The binder covers a mostly helical surface of 30S ribosomal protein S23 from Clostridia, where exposed aromatic side chains lie among polar and charged ones. It is a 90-residue minibinder that lays two helices, joined by a loop, across this face. All structures and effects on binding described here come from computation, not from measurement.

Target sequence: MYKNYSDLQVWQKAHELVKDIYAINFKFKYDEKYALHSQLRRAVISVPANIAEGVARQHNKEFVQFLFIAKGSLSETSYYLQFCYEQKYISKDDFEKLHDKCDHIDRMLGSLISKIKADF

Starting binder: DEKEKLKKKYLKLFQKLMKNFHKLFLKLVKSGPDIDDLEKFYKVFQKYFKKFQKASLDGDLDAMKKVIKKMRKQLKKEIKKVRKRLKKKQ

Folding the sequences together gives this model.
Amino acid sequence: MYKNYSDLQVWQKAHELVKDIYAINFKFKYDEKYALHSQLRRAVISVPANIAEGVARQHNKEFVQFLFIAKGSLSETSYYLQFCYEQKYISKDDFEKLHDKCDHIDRMLGSLISKIKADF
Amino acid sequence: DEKEKLKKKYLKLFQKLMKNFHKLFLKLVKSGPDIDDLEKFYKVFQKYFKKFQKASLDGDLDAMKKVIKKMRKQLKKEIKKVRKRLKKKQ
């Protein structure tokens, strides 16, 4: 079986989400700019990184483990986006678009996990 | 303004709880490969996360407070479960 993480649609969507978040012009106030922004970036980068790590693993059980870690990082990302929106650091349109992408990626991860578990 | 201060307090408390759940999740992953346990833990975590997110977006401070209380109680239960698992593997 040939595995390249860059051929996975869920990885491509997660990578796009990273690029979208890095392109956002956040309207942070002073101190929160570095702390909140850094946490958001760390969380979202972990999503495609853990997908890629899971693909590199030899055993499907390890693959599923990394996909669950990716789902956790995605939930963190969604929370930080919501906090940014509620503090008015991003627009409603940006929040809704990014939140929808988070939901889409989460569903794709769930579907992939189910597929892998069926081969157990 | 008092409502806004209280909402910010609940948001910070929830952030702390999320960090603690994430740390516990990583401990569970390190303890060994049991996919059913990982799935159960994630479902519990996701349940509280989605409930809090909805309550916060709706501006429902009472619901936010209730979710925080339940989530804190559940975190204590999950910590005990993980500790028992680690002891049995020795």

Each round mutates the template, meaning the best design so far, and is judged against it. Mutations are always in the binder.

Round 1 changes Phe14 to Tyr and Lys19 to Ala, and predicted affinity stays about the same. Both sit in the first helix. Either ring at position 14 rests on target Tyr79, and Lys19 only grazes target Tyr80, so alanine has little to lose. Binder Leu26 gains contact with target Ile69 while binder Met18 leaves Tyr79. The starting design remains the template.

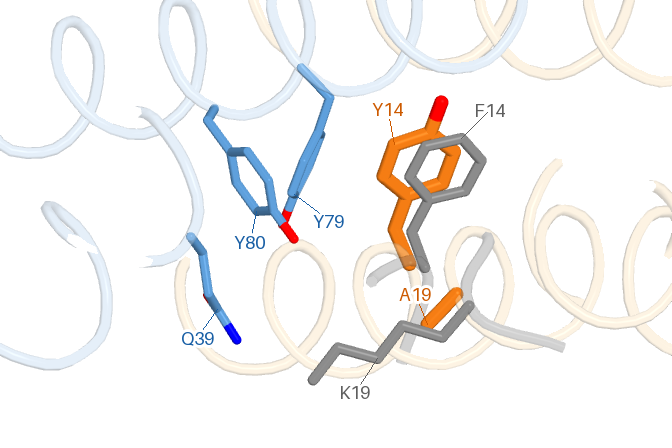
Phe14 to Tyr and Lys19 to Ala, with old side chains in gray, new ones in orange, and target Gln39, Tyr79 and Tyr80 in blue. Each close-up shows one of several predicted models, with close polar atoms joined by dashes; a bond that most other predictions lack is treated as absent in the text.

Round 2, Lys19 to Glu with Ile35 to Ala, scores below the template. Ile35, early in the second helix, nestles against target Val64, Lys117 and Phe120. The mutant cannot be placed reliably on the target. Alanine is probably too small for that patch, though the charge reversal at position 19 may contribute.

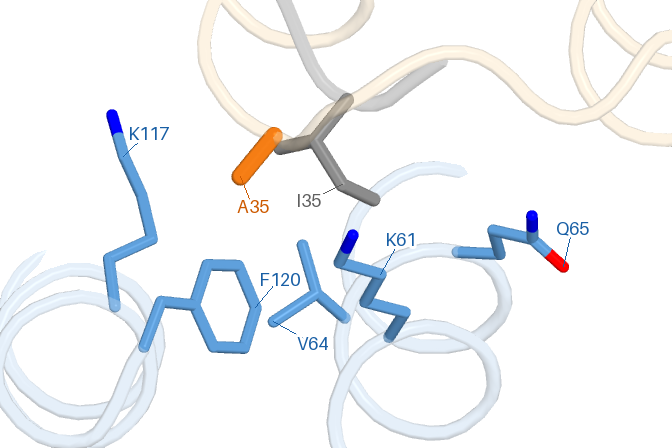
Ile35 to Ala beside target Val64, Lys117 and Phe120.

In round 3, Gln53 to Asn is computed to be unfavorable. From the second helix, the glutamine hydrogen-bonds to target Ser78, Gln82 and His99. Asparagine keeps the amide but is one carbon shorter, so it plausibly falls short of these partners, although its placement is uncertain.

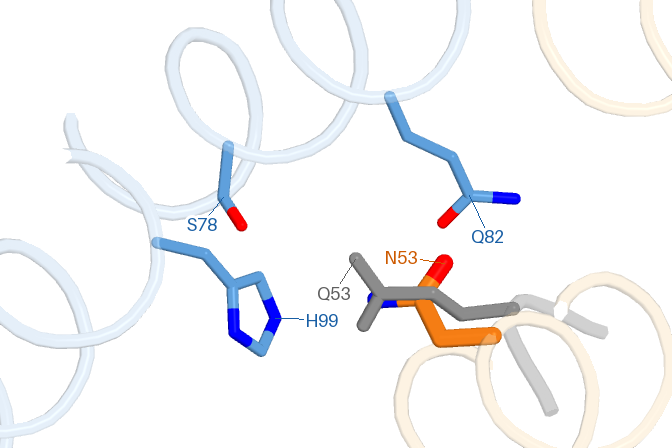
Gln53 to Asn with target Ser78, Gln82 and His99.

Round 4 changes Leu57 to Val, and predicted affinity is lower. Leu57, farther along the second helix, leans on target Phe95. No dependable bound structure emerges for the mutant, but valine has less reach and suits a helix less well, and either could explain the loss.

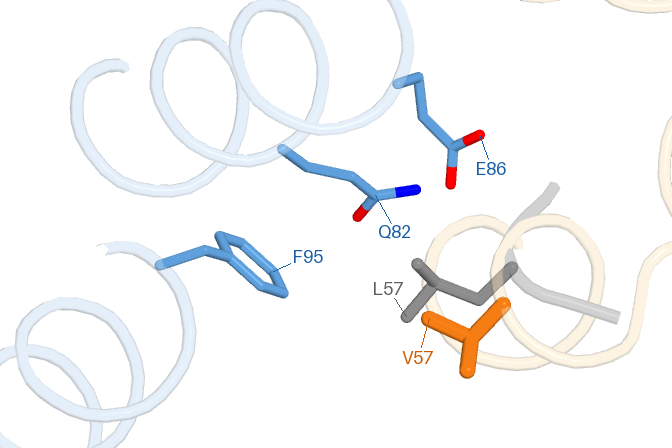
Leu57 to Val near target Gln82, Glu86 and Phe95.

Round 5 pairs Val29 to Phe with Tyr42 to Lys and is predicted to diminish binding. In the template, Val29 touches target Ile69, while Tyr42 lies against target Phe68 and Lys71 and hydrogen-bonds to Asp106. The new contacts are unresolved. Lysine removes a ring and may bring like charge near Lys71, and phenylalanine may crowd the end of the first helix.

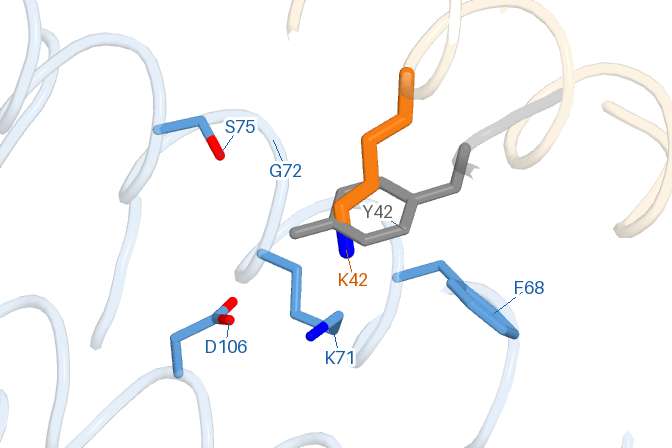
Tyr42 to Lys among target Phe68, Lys71 and Asp106.

Round 6, Phe25 to His with Asp36 to Gly, is computed to be unfavorable. Phe25 covers the hydrophobic target pair Phe68 and Ile69, whereas Asp36 only brushes target Lys117. With no trustworthy model of the complex, two explanations remain open: histidine may be too polar for that patch, and glycine may loosen the second helix.

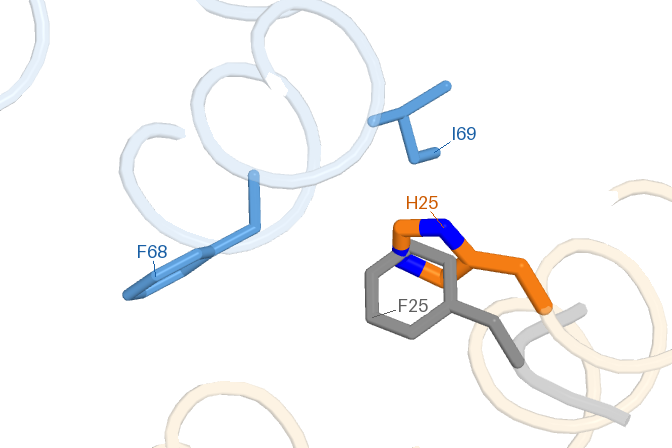
Phe25 to His next to target Phe68 and Ile69.

In round 7, Phe45 to Tyr leaves predicted affinity essentially unchanged. Both rings sit against target Ser75, and the added hydroxyl finds no hydrogen-bond partner on the target. The template is still the starting design.

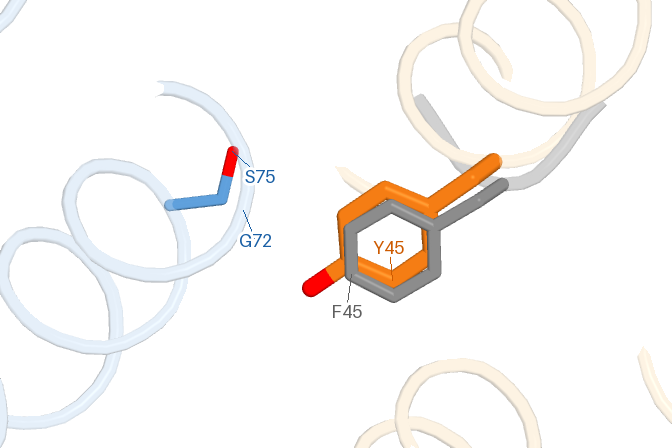
Phe45 to Tyr beside target Gly72 and Ser75.

Round 8 combines Glu39 to Arg, Tyr42 to Leu and Phe49 to Met, and scores below the template. All lie in the second helix, and the mutant's binding mode is uncertain. Glu39 forms a salt bridge with target Lys117, which arginine would be expected to repel. Leucine cannot supply the hydrogen bond from Tyr42 to target Asp106, and methionine replaces a ring resting on target Ser78 and Tyr79. Any of these could account for the decline.

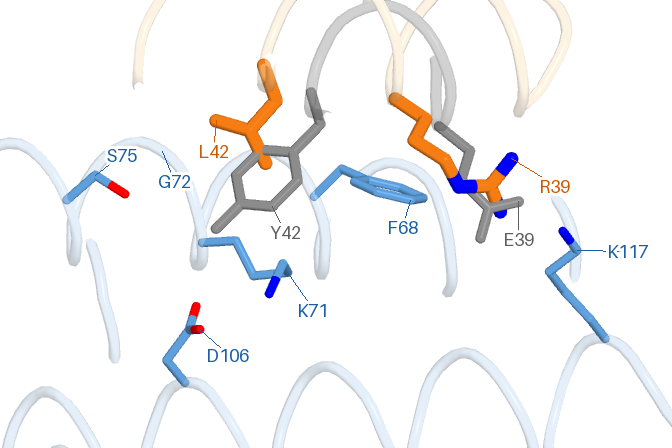
Tyr42 to Leu and Glu39 to Arg with target Phe68, Lys71, Asp106 and Lys117.

Round 9 combines Lys19 to Gln and Phe45 to Met, and scores above the template. Gln19 only skims target Tyr80, as the lysine does, and Met45 trades contact with target Ser75 for a glancing one with Gly72. Elsewhere, binder Met18 gains target Tyr80 and binder Leu26 gains Ile69, while binder Phe49 leaves Ser78 and Tyr79. The mutated residues' own contacts do not explain the gain, which may reflect the helices settling differently. Both mutations enter the template.

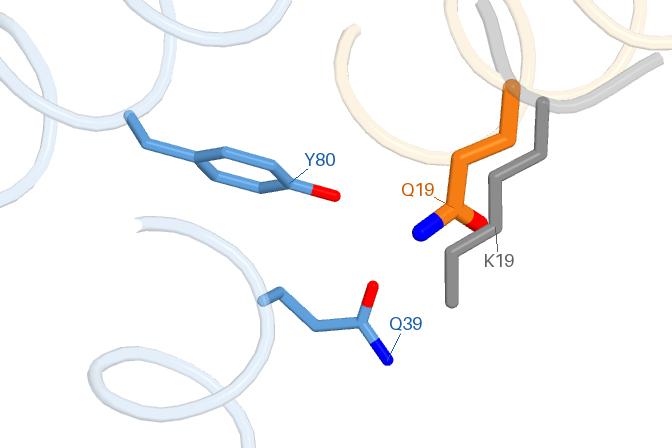
Lys19 to Gln near target Gln39 and Tyr80.

Round 10 changes Gln19 to Glu, Leu38 to Lys and Ser56 to Asp, and predicted affinity is far lower. In the template, Gln19 is at the fringe, Leu38 presses on target Gln65 and Phe68, and Ser56 hydrogen-bonds to target Gln82 and Glu86. The mutant has no reliable docked position. Plausibly, lysine puts charge into a hydrophobic contact and aspartate repels Glu86.

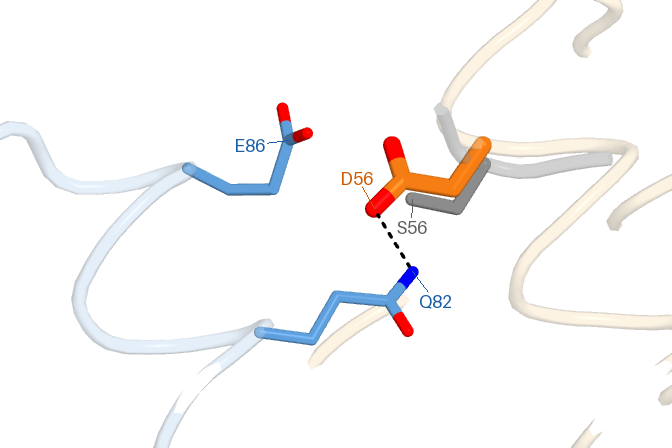
Ser56 to Asp with target Gln82 and Glu86.

Round 11, His22 to Tyr with Gln53 to Asn, is predicted to diminish binding. His22, in the first helix, fits against target Gly72 and Glu76, where tyrosine could be too bulky, though the new arrangement is unclear. Asn53 again endangers the bonds to target Ser78 and Gln82 and is unfavorable alone in round 3, so the tyrosine need not be at fault.

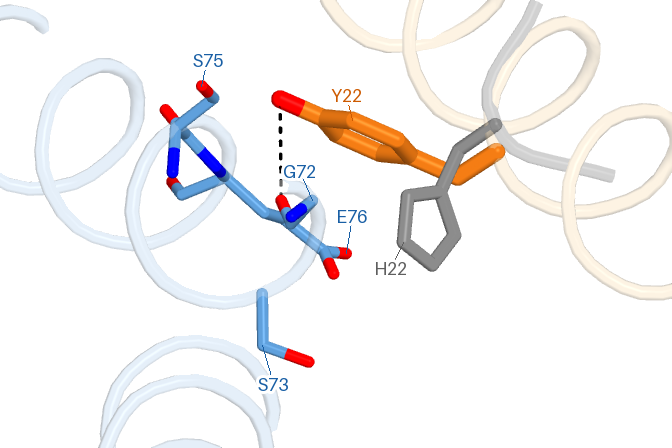
His22 to Tyr beside target Gly72, Ser73, Ser75 and Glu76.

In round 12, Leu11 to Gln is predicted to boost binding greatly. This first-helix position keeps its contact with target Phe83 and a backbone hydrogen bond with Tyr79, and the amide adds hydrogen bonds to target Glu86 and Gln87. Glutamine seems to suit a spot where an aromatic patch meets a polar rim. Nearby, binder Lys8 pairs with target Glu32, and target Tyr79 gains a hydrogen bond from binder Gln15 and contact with binder Phe52. A salt bridge from binder Asp36 to target Lys117 is lost. Gln11 is carried forward.

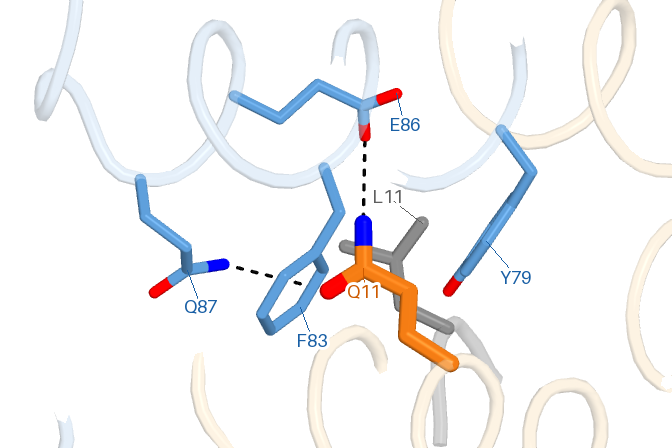
Leu11 to Gln among target Tyr79, Phe83, Glu86 and Gln87.

Round 13 brings Met18 to Val, Leu38 to Phe and Leu57 to Ile, and is computed to be strongly unfavorable. Met18 spans target Glu76, Tyr79 and Tyr80, whereas valine makes no lasting contact. Ile57 keeps target Gln82 but loses Tyr85 and Glu86, and binder Gln15 shifts from Tyr79 to Tyr80. Phe38 adds target Ile69 to the leucine's contacts, so the two beta-branched replacements are the likelier causes.

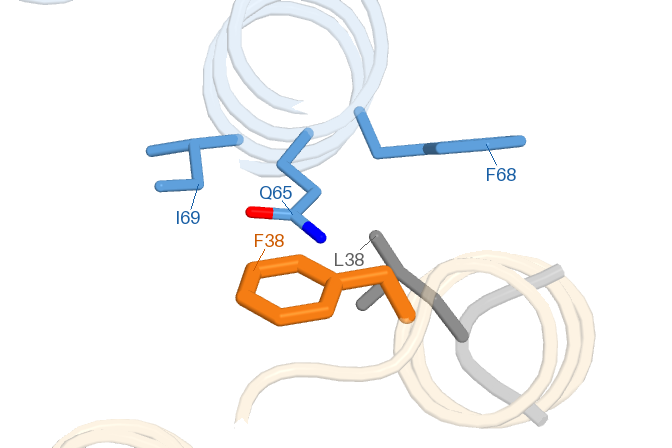
Leu38 to Phe with target Gln65, Phe68 and Ile69.

Round 14 brings Gln15 to Met, Gly32 to Asp and Gln53 to Arg, and predicted affinity is higher. Met15 gives up a hydrogen bond to target Tyr79 but spreads over the rings of Tyr79, Tyr80 and Phe83. In the loop, where glycine hardly meets the target, Asp32 forms a salt bridge with target Lys61 and a hydrogen bond with Gln65. Arg53 retains target Gln82 and exchanges a hydrogen bond to Ser78 for one to His99. Binder Lys12 also pairs with target Glu32. Any of the three mutations may help, and all join the template.

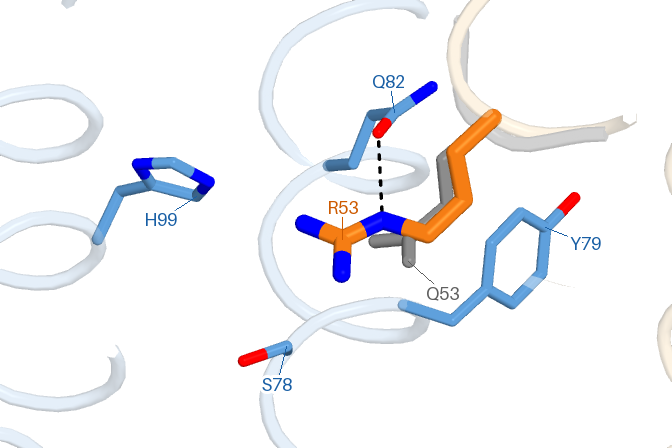
Gln53 to Arg among target Ser78, Tyr79, Gln82 and His99.

Round 15, Ile35 to Val, scores about level with the template. Valine loses target Lys61 but still meets Val64, Lys117 and Phe120, which appear to be the contacts that matter here. The template keeps isoleucine.

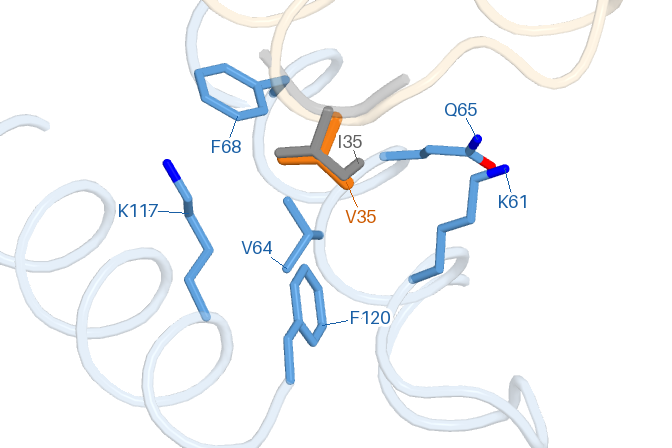
Ile35 to Val near target Lys61, Val64, Phe68, Lys117 and Phe120.

In round 16, Met15 to Glu, Tyr42 to Val and Phe49 to Leu together are predicted to diminish binding sharply. The complex cannot be modelled with confidence. Glutamate would put charge against the target's aromatic cluster around Tyr79, while valine offers neither a ring for target Phe68 nor a hydroxyl for Asp106. Leu49 may also lose the contact with target Ser75.

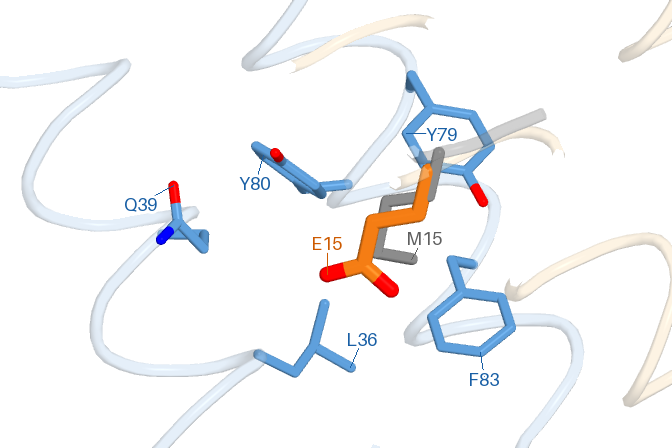
Met15 to Glu beside target Tyr79, Tyr80 and Phe83.

Round 17 changes Leu6 to Glu, Leu26 to Lys and Ile35 to Val, and is computed to be roughly neutral. Position 6 stays clear of the target. Lys26 preserves the contact with target Ile69, presumably through its hydrocarbon stem, and Val35 again gives up only target Lys61. None is carried forward.

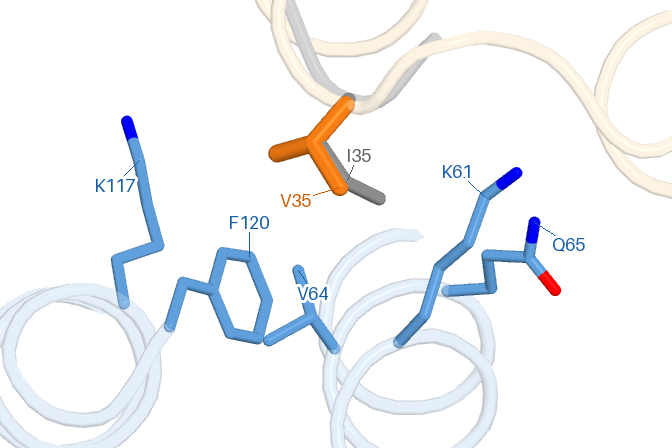
Ile35 to Val with target Lys61, Val64, Lys117 and Phe120.

Round 18, Met18 to Tyr with Leu26 to Arg, scores far below the template. Tyr18 keeps target Glu76 but leaves Tyr79 and Tyr80 for Ser75, and Arg26 loses hold of target Ile69. Other contacts shift too, with binder Arg53 coming off target Ser78 and Tyr79. A rigid ring may be unable to follow methionine's path, though the arginine's share of the loss cannot be separated.

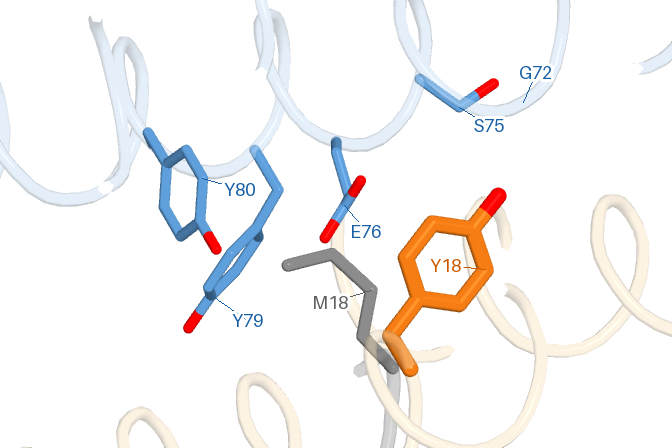
Met18 to Tyr among target Ser75, Glu76, Tyr79 and Tyr80.

The best design is the template from round 14, with a confidently modelled interface and far higher predicted affinity than the start. It carries Leu11 to Gln, Gln15 to Met, Lys19 to Gln, Gly32 to Asp, Phe45 to Met and Gln53 to Arg.

Final binder: DEKEKLKKKYQKLFMKLMQNFHKLFLKLVKSDPDIDDLEKFYKVMQKYFKKFRKASLDGDLDAMKKVIKKMRKQLKKEIKKVRKRLKKKQ

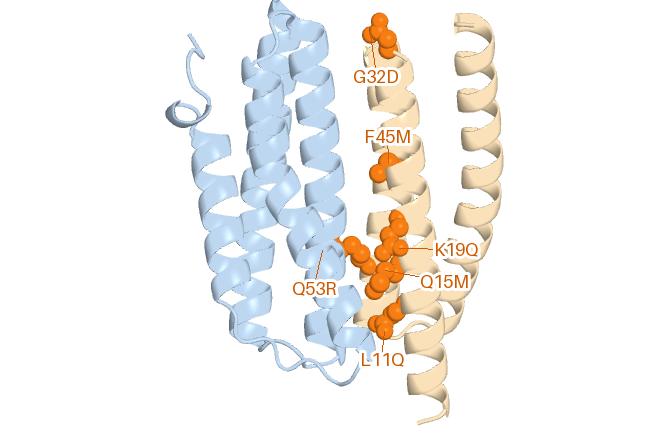
The final complex, with the target in pale blue, the binder in pale orange, and side chains that differ from the start as orange spheres.

The predictions favor a binder that covers the target's aromatic patches and bonds to their polar rims. The clearest single lesson is glutamine at binder position 11, which touches target Phe83 while reaching Glu86 and Gln87. Over target Tyr79 and Tyr80, flexible, nonpolar methionines are favored at 15 and 18, on evidence from combined mutations. Near target Gln82, position 53 suits a long polar side chain, glutamine or arginine, and 57 suits leucine.

Around target Val64, Phe68 and Ile69, the favored binder keeps hydrophobic Phe25, Leu38 and isoleucine or valine at 35, with Tyr42 supplying both a ring and a hydrogen bond. Acidic residues at 32 and 39 complement target Lys61 and Lys117. Binder positions 6, 14 and 45 tolerate the substitutions tried.

The predictions argue against shortening 53 or 57. Less directly, because these mutations come in groups, they also disfavor replacing Met18 or Tyr42, shrinking 35 to alanine, putting charge at 15 or 38, and setting like charges face to face at 39 or 56.